The binder covers a patch of helices and loops on the putative acetyltransferase BSU40680 from Bacillota. The patch combines a hydrophobic surface, made of two phenylalanines, an isoleucine and a valine, with many charged residues, most of them acidic.

Target sequence: MNVKKITSEQDLHTAFEIRKAVFVEEQGCPISDEFDEFDTLHGDCQHILAYHQNVPVGTARVRIVGHTGKLERICILKSYRKFGLGKVIVDALERIVKEQGISAFKLHGQTQAAGFYEKLGYRTASEEFMLDGIPHVLMTKQDDSAL

Starting minibinder, 79 residues: QLELRLVSEGGRLFLIVIVDGVERRKEITSQQQFTLEFMFNYLGVARRDERGNVTVTFDANSNPRTEEQVRRAIRRLAQ

This is the structural model for those sequences.
Amino acid sequence: MNVKKITSEQDLHTAFEIRKAVFVEEQGCPISDEFDEFDTLHGDCQHILAYHQNVPVGTARVRIVGHTGKLERICILKSYRKFGLGKVIVDALERIVKEQGISAFKLHGQTQAAGFYEKLGYRTASEEFMLDGIPHVLMTKQDDSAL
Amino acid sequence: QLELRLVSEGGRLFLIVIVDGVERRKEITSQQQFTLEFMFNYLGVARRDERGNVTVTFDANSNPRTEEQVRRAIRRLAQ
């Protein structure tokens, strides 16, 4: 299994195709809501690709908001969700954040995925709210640097 | 009435927005152009002019929900 920081436009476009397939085509997010100003190589947002047997099948991004790493756009192509790549992706994003000296993390998780993030040490930190017709919760994790 | 073009002029990239005959231009990056074109193609609104520039046109008969999505894409990506 392999995770790579995205440093080329070609790899970013691969991530766009994965996000389109999952968030837009599978989940029904309007495409106008999916892509934003953080979808660039030249900003504060770091993007990754995740591979299964050398095939790019997952992606995510992370940015620093205040003193917290905000994990965003975590997705895996449907037929590749049985290989444990979700943990691999989250661990990679947290490592990127920790390299910046930050040990606090947050995300807006779809409510149906909250159990996955809970197993990774996240806790629900808000009431449910709707984004593009899909219920979400704020989830947070503090990973004390002494550990 | 709304018309958009993604153009290259002198090696620089622009989004041209025409609203009721009033043209505005905004210089954009290659990534902004790619992302806008990616979204416009998905929405089925991207056309090409004689020079190969991507164009999008809305009039009174156009789907207002699709027009709003295009307007939202511009606000998020080129503002």

The binder's first helix lays F34, T35, F38, M39, Y42 and L43 across the region of target F16, V24, I31 and F35. Its second helix brings R72 and R76 to target D33 and D36. The structures and binding effects described here are all computed, so treat them as plausible estimates rather than measurements. Each trial edits the best design so far, called the template, and is compared with it.

## Trial 1: F34→Y

F34→Y, in the first helix, is predicted to weaken binding sharply. The phenylalanine rests against target H13 and F16, and with tyrosine the binder cannot be placed reliably. The added hydroxyl may be hard to accommodate in this particular sequence, but there are no dependable new contacts to show why. The starting design remains the template.

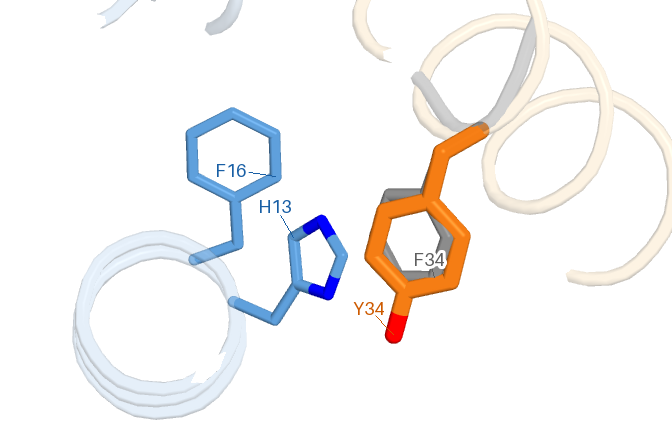
F34→Y laid onto the template's pose, with the old side chain gray, the new one orange, and target H13 and F16 blue. Dashes in these pictures mark polar contacts in a single prediction; only those that persist from model to model count as bonds in the text.

## Trial 2: L13→K

L13→K, in the binder's second strand, is predicted to strengthen binding. Neither side chain makes lasting contact with the target. Elsewhere, binder S30 and Q31 lose touch with target E9, and Q31 loses its hydrogen bond to the backbone of target L41. These changes don't explain the gain. K13 is carried forward.

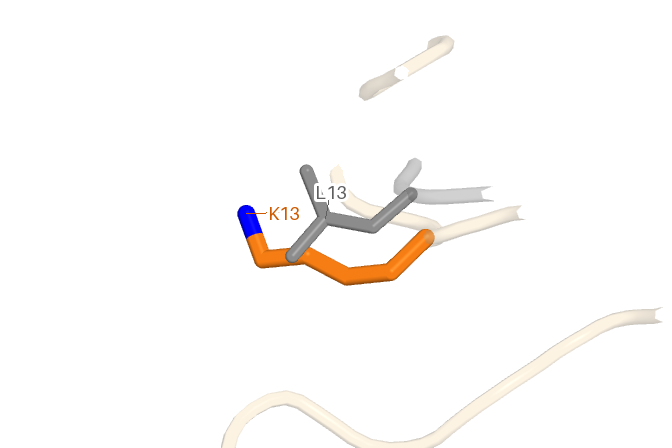
L13→K, with no target residue near enough to draw.

## Trial 3: Q31→R, Y42→W, Q69→M

Together, Q31→R, Y42→W and Q69→M are predicted to weaken binding greatly. In the template, Q31 touches target T40, Y42 lies against target K20, V24 and I31, and Q69 meets target S32 from the second helix. The variant has no trustworthy bound arrangement. Tryptophan could be too bulky for the tyrosine's site, but any of the edits could be responsible, and none is kept.

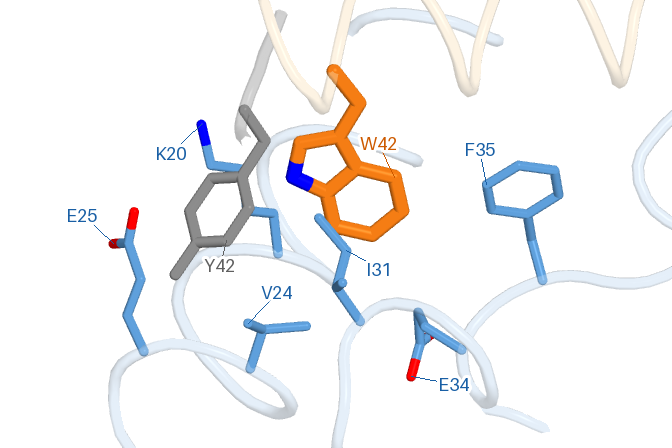
Y42→W beside target K20, V24, E25 and I31.

## Trial 4: F38→K

F38→K is predicted to weaken binding severely. The binder's F38 sits in the middle of the interface, touching target F16, I31 and F35 as well as E17 and K20. With lysine there, the docking becomes uncertain. Although lysine could in principle pair with target E17, that probably cannot repay the loss of the ring and the cost of burying a charge.

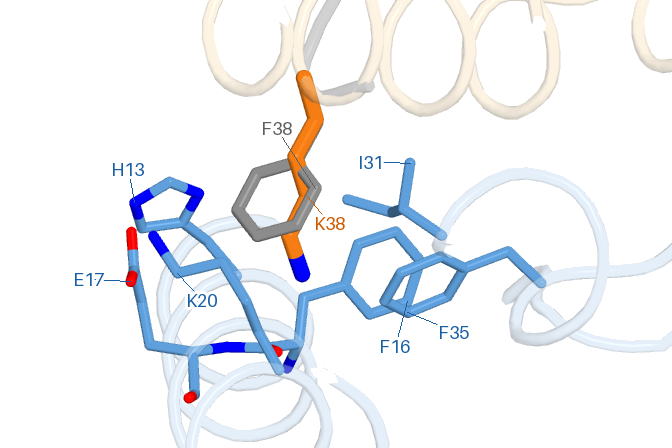
F38→K overlaid on the template's pose, among target F16, E17, K20, I31 and F35.

## Trial 5: F38→D

The opposite charge, F38→D, is also predicted to weaken binding severely, and no convincing complex emerges. Target K20 offers a possible partner, but aspartate is short and costly to strip of water. It is unlikely to cover the hydrophobic surface that the ring spans. The template keeps F38.

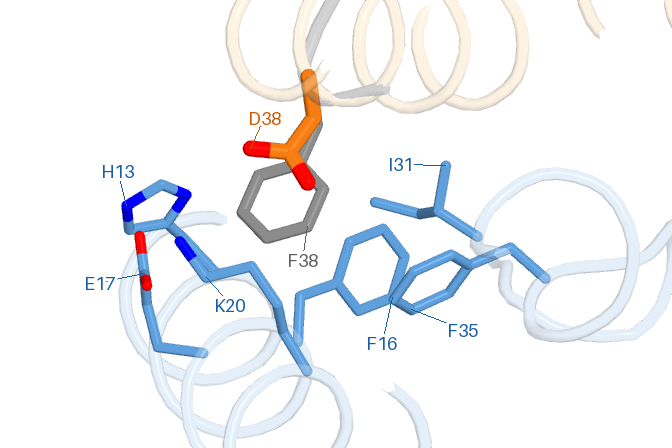
F38→D on the template's pose, surrounded by target F16, E17, K20, I31 and F35.

## Trial 6: R76→A

In the second helix, R76→A is predicted to weaken binding by a wide margin. The arginine hydrogen-bonds to the backbone of target S32 and leans on target D33, whereas the alanine variant finds no dependable position. Arginine's reach and positive charge presumably suit this acidic stretch well enough to outweigh any repulsion from nearby target R73. The binder keeps R76.

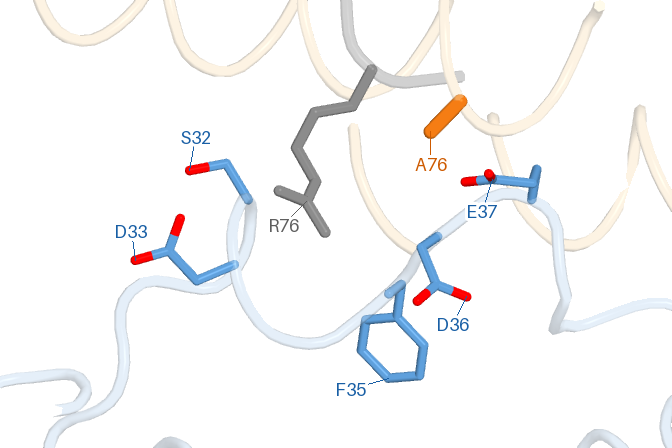
R76→A next to target S32, D33, F35, D36 and E37.

## Trial 7: M39→V

M39→V is predicted to leave binding about the same. Methionine reaches from the first helix to target I31, S32 and F35, while the shorter valine touches only I31. Binder L77 picks up a contact with target F35, which may offset the loss. With no clear gain, the template retains M39.

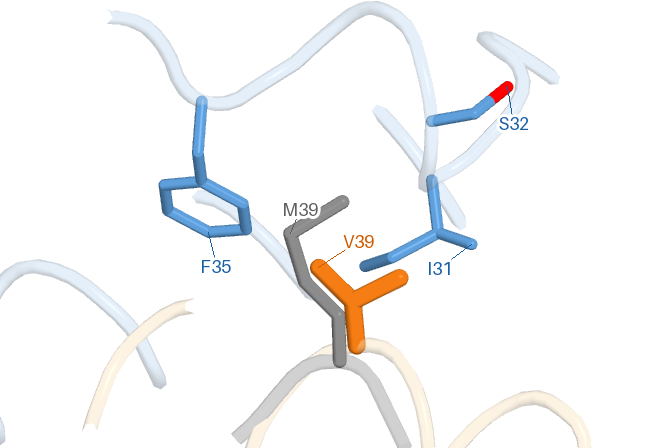
M39→V facing target I31, S32 and F35.

## Trial 8: Y42→K

Y42→K is predicted to weaken binding drastically. The tyrosine covers target V24 and I31 and lies alongside K20, and without it the binder's placement is unresolved. A likely reason is that lysine offers no broad ring to those hydrophobic side chains and brings a positive charge close to the target's own lysine. The edit is dropped.

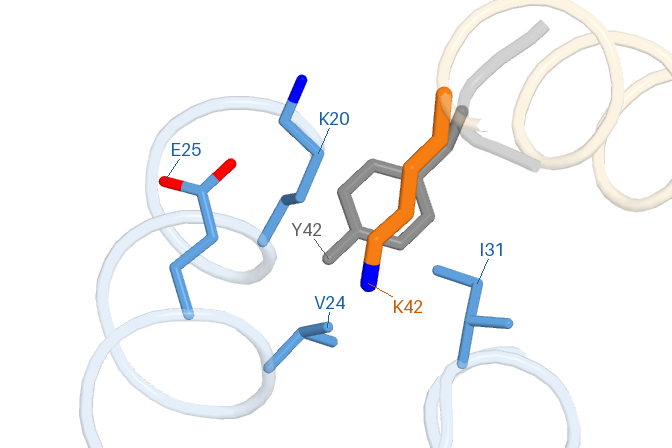
Y42→K near target K20, V24, E25 and I31.

## Trial 9: A73→T

A73→T, in the second helix, is predicted to weaken binding greatly. Alanine only grazes target S32, yet the threonine variant cannot be docked with any certainty. So slight a contact says little about the cause. There may be no room for a larger group, or the β-branched threonine may disturb the helix. A73 stays.

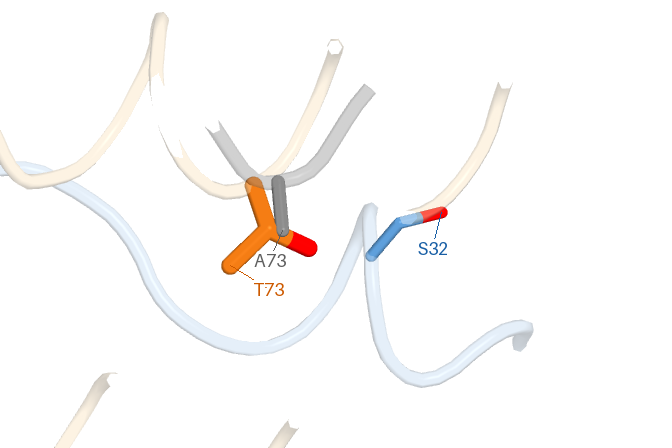
A73→T beside target S32.

## Trial 10: Q31→W, F34→L, M39→T

The combination of Q31→W, F34→L and M39→T is predicted to weaken binding. W31 spreads over target D36, E37 and T40, where glutamine touches only T40. However, L34 keeps target F16 and loses H13, while T39 keeps target I31 and loses S32 and F35. Binder L77 shifts from target D36 to F35, and binder R76 is no longer close to target R73. Thinner packing at positions 34 and 39 may outweigh what tryptophan adds, though the effects can't be separated. The template stands.

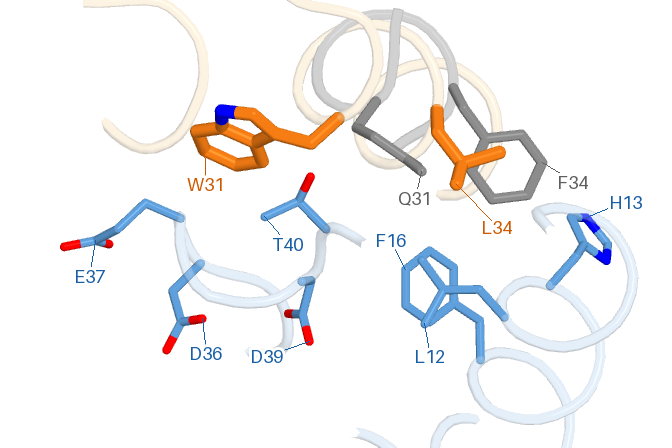
Q31→W and F34→L with target H13, F16, D36, E37 and T40.

## Trial 11: E3→N, Q31→N, Y42→K

E3→N, Q31→N and Y42→K are jointly predicted to weaken binding sharply. Binder E3, in the first strand, has no lasting target contact, Q31 touches target T40, and Y42 covers target K20, V24 and I31. The variant yields no reliable complex. Y42→K does comparable damage alone in trial 8, so this says little about the two asparagines. None of the edits is kept.

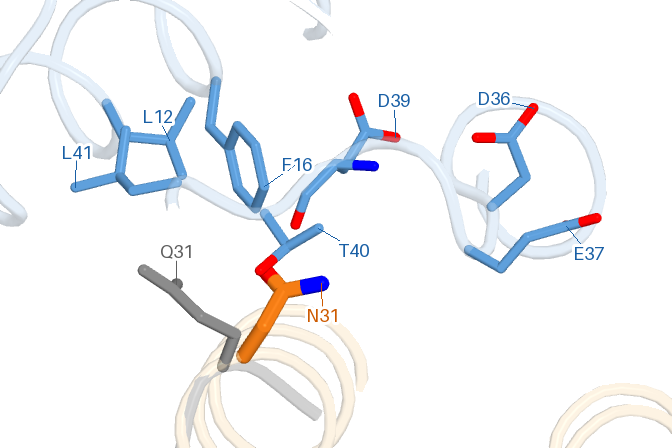
Q31→N superimposed on the template's pose, near target D39, T40 and L41.

## Trial 12: F38→R

F38→R is predicted to weaken binding severely. The ring's contacts with target F16, E17, K20, I31 and F35 give way to an ill-defined complex. Arginine has a flat end group that can stack on aromatic rings, yet it fares like lysine and aspartate. The shared result suggests that this site needs an uncharged, hydrophobic occupant, and F38 remains.

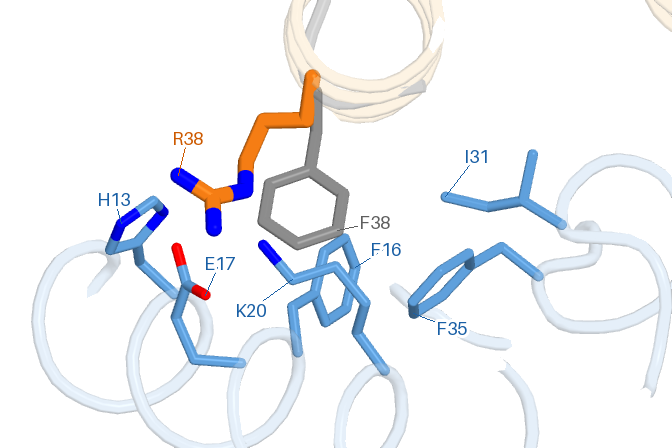
F38→R laid onto the template's pose, amid target F16, E17, K20, I31 and F35.

## Trial 13: Y42→F, Q69→I, L77→E

Applied together, Y42→F, Q69→I and L77→E are predicted to weaken binding greatly. The edits remove the hydroxyl from the ring next to target K20, put a branched hydrophobe by target S32, and replace the leucine touching target D36 with an acid. Repulsion between binder E77 and target D36 is plausible, but the binder's position is too uncertain to check, and no edit is isolated. All three are discarded.

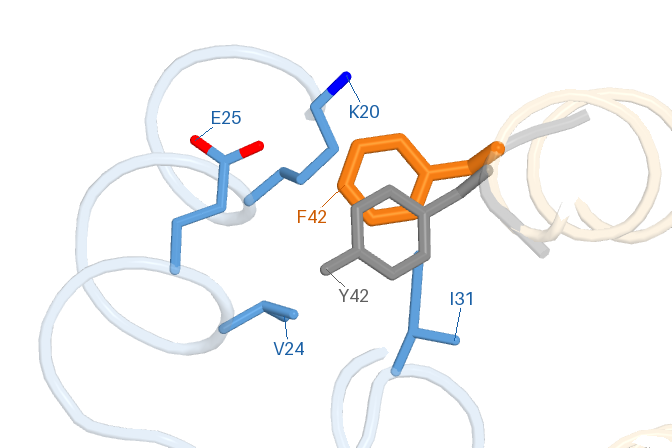
Y42→F on the template's pose, with target K20, V24, E25 and I31.

## Trial 14: L77→V

L77→V, in the second helix, is predicted to strengthen binding. Valine keeps the contact with target D36, and binder R76 now rests against that aspartate too. In the first helix, Q31 gains hydrogen bonds to target T40 and the backbone of target L41. The smaller, still uncharged side chain may let both helices settle more snugly. V77 joins K13 in the template.

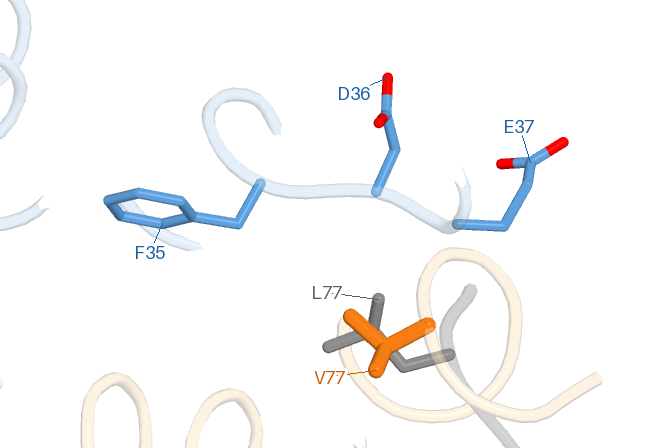
L77→V alongside target F35, D36 and E37.

## Trial 15: M39→V with V77 present

On this template, M39→V is predicted to weaken binding. Valine again holds target I31 and gives up S32 and F35, and binder residue 77 again picks up target F35. This time, binder R76 also loses its hydrogen bond to the backbone of target S32. Shortening both 39 and 77 may cost more than shortening 39 alone, which would account for the difference from trial 7. M39 stays.

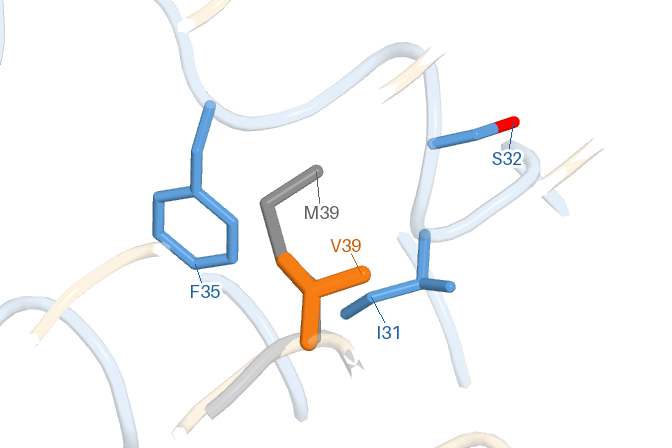
M39→V with target I31, S32 and F35.

## Trial 16: F34→S

F34→S is predicted to weaken binding. Phenylalanine lies against target H13 and F16, while serine makes no persistent contact at all. Binder F38 gains a contact with target H13, but that apparently does not make up for the missing ring. The template is unchanged.

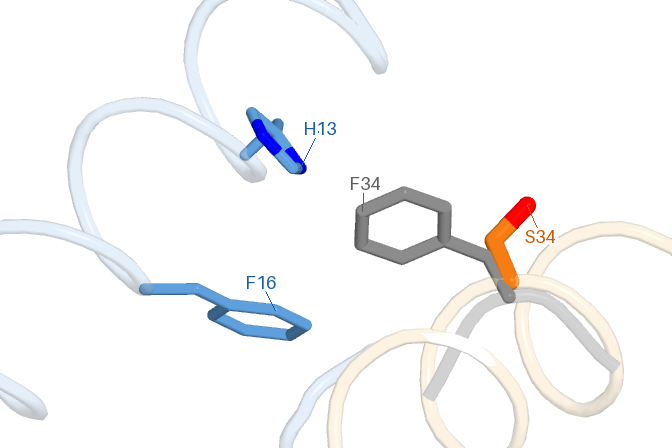
F34→S opposite target H13 and F16.

## Trial 17: Q31→N, F34→Y, T35→L

As a set, Q31→N, F34→Y and T35→L are predicted to strengthen binding. N31 still touches target T40 and forms a hydrogen bond to the backbone of target D39. It gives up glutamine's contacts with target E9 and L41, along with the hydrogen bonds to T40 and the L41 backbone. Y34 retains target H13 and F16. Binder L35 meets target F16 and F35 just as threonine does, but offers those rings a larger nonpolar surface.

Better hydrophobic packing is a reasonable guess, though no single edit can take the credit. F34→Y alone is strongly unfavorable in trial 1, so its effect seems to depend on the accompanying edits or on K13 and V77. All three edits enter the template.

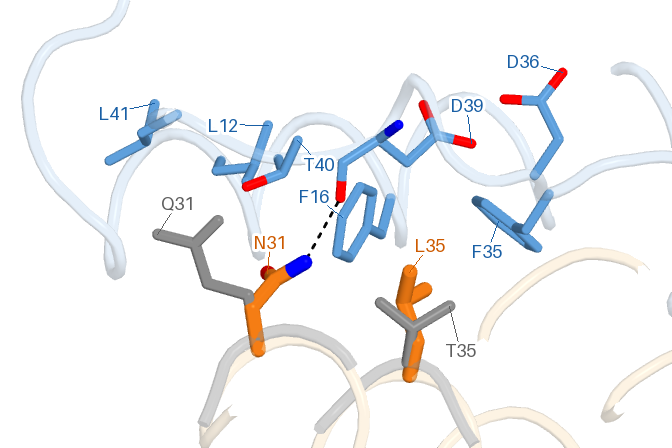
Q31→N and T35→L with target F16, F35, D39, T40 and L41.

## Trial 18: M39→W

M39→W is predicted to weaken binding drastically. In this template, methionine fits against target I31 and F35, and with tryptophan no credible bound structure is obtained. The rigid indole is probably too large for a space that suits flexible methionine and that valine only partly fills. M39 is retained.

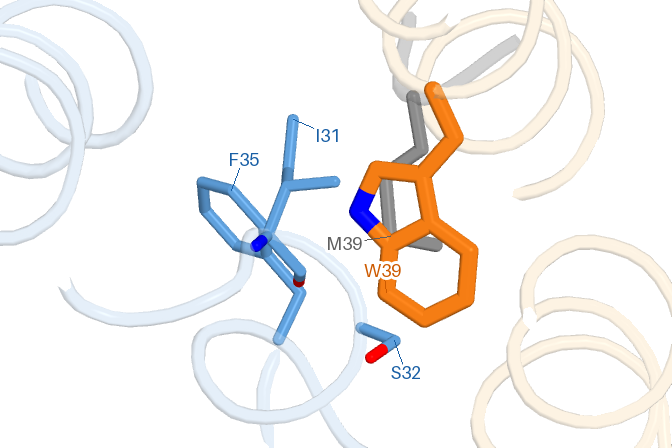
M39→W against target I31, S32 and F35.

## The best design and what the target wants

The best design is the trial 17 variant, which carries L13→K, Q31→N, F34→Y, T35→L and L77→V. It is predicted to bind far more strongly than the starting design.

Final sequence: QLELRLVSEGGRKFLIVIVDGVERRKEITSNQQYLLEFMFNYLGVARRDERGNVTVTFDANSNPRTEEQVRRAIRRVAQ

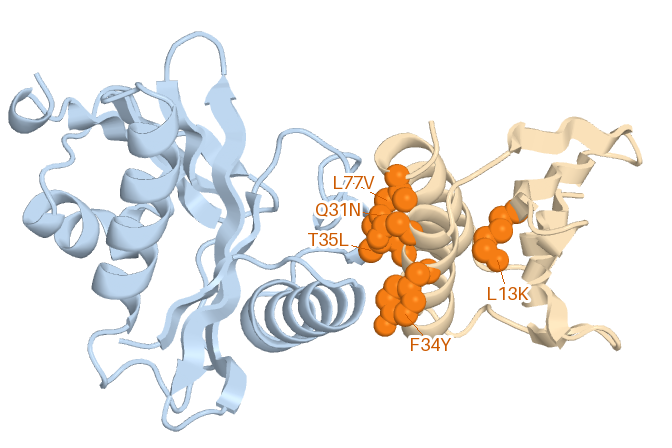
The whole final complex, with the target pale blue, the binder pale orange, and side chains that differ from the start as orange spheres.

The predictions favor a first helix with a broad hydrophobic face. At its center is F38, against target F16, E17, K20 and F35, with Y42 covering target K20, V24 and I31. Position 34 does best with an aromatic ring against target H13 and F16, although tyrosine's fit depends on context. Position 39 favors flexible methionine, which shares target I31 with binder L43. Leucine at 35 and a hydrogen-bonding asparagine at 31 are supported only as a set with Y34.

On the second helix, the favored design answers the target's acids with arginines. R76 forms a salt bridge with target D36 and hydrogen-bonds to the nearby backbone, while R72, which is never varied, pairs with target D33. Alanine is preferred at binder position 73 and compact valine at 77. Away from the interface, lysine at 13 is favored for reasons the contacts don't reveal.

The predictions argue against charge at binder position 38, lysine at 42, small side chains at 34, tryptophan at 39, threonine at 73 and truncation of R76. An acid at 77, beside target D36, is also suspect, though that evidence comes only from a combined trial.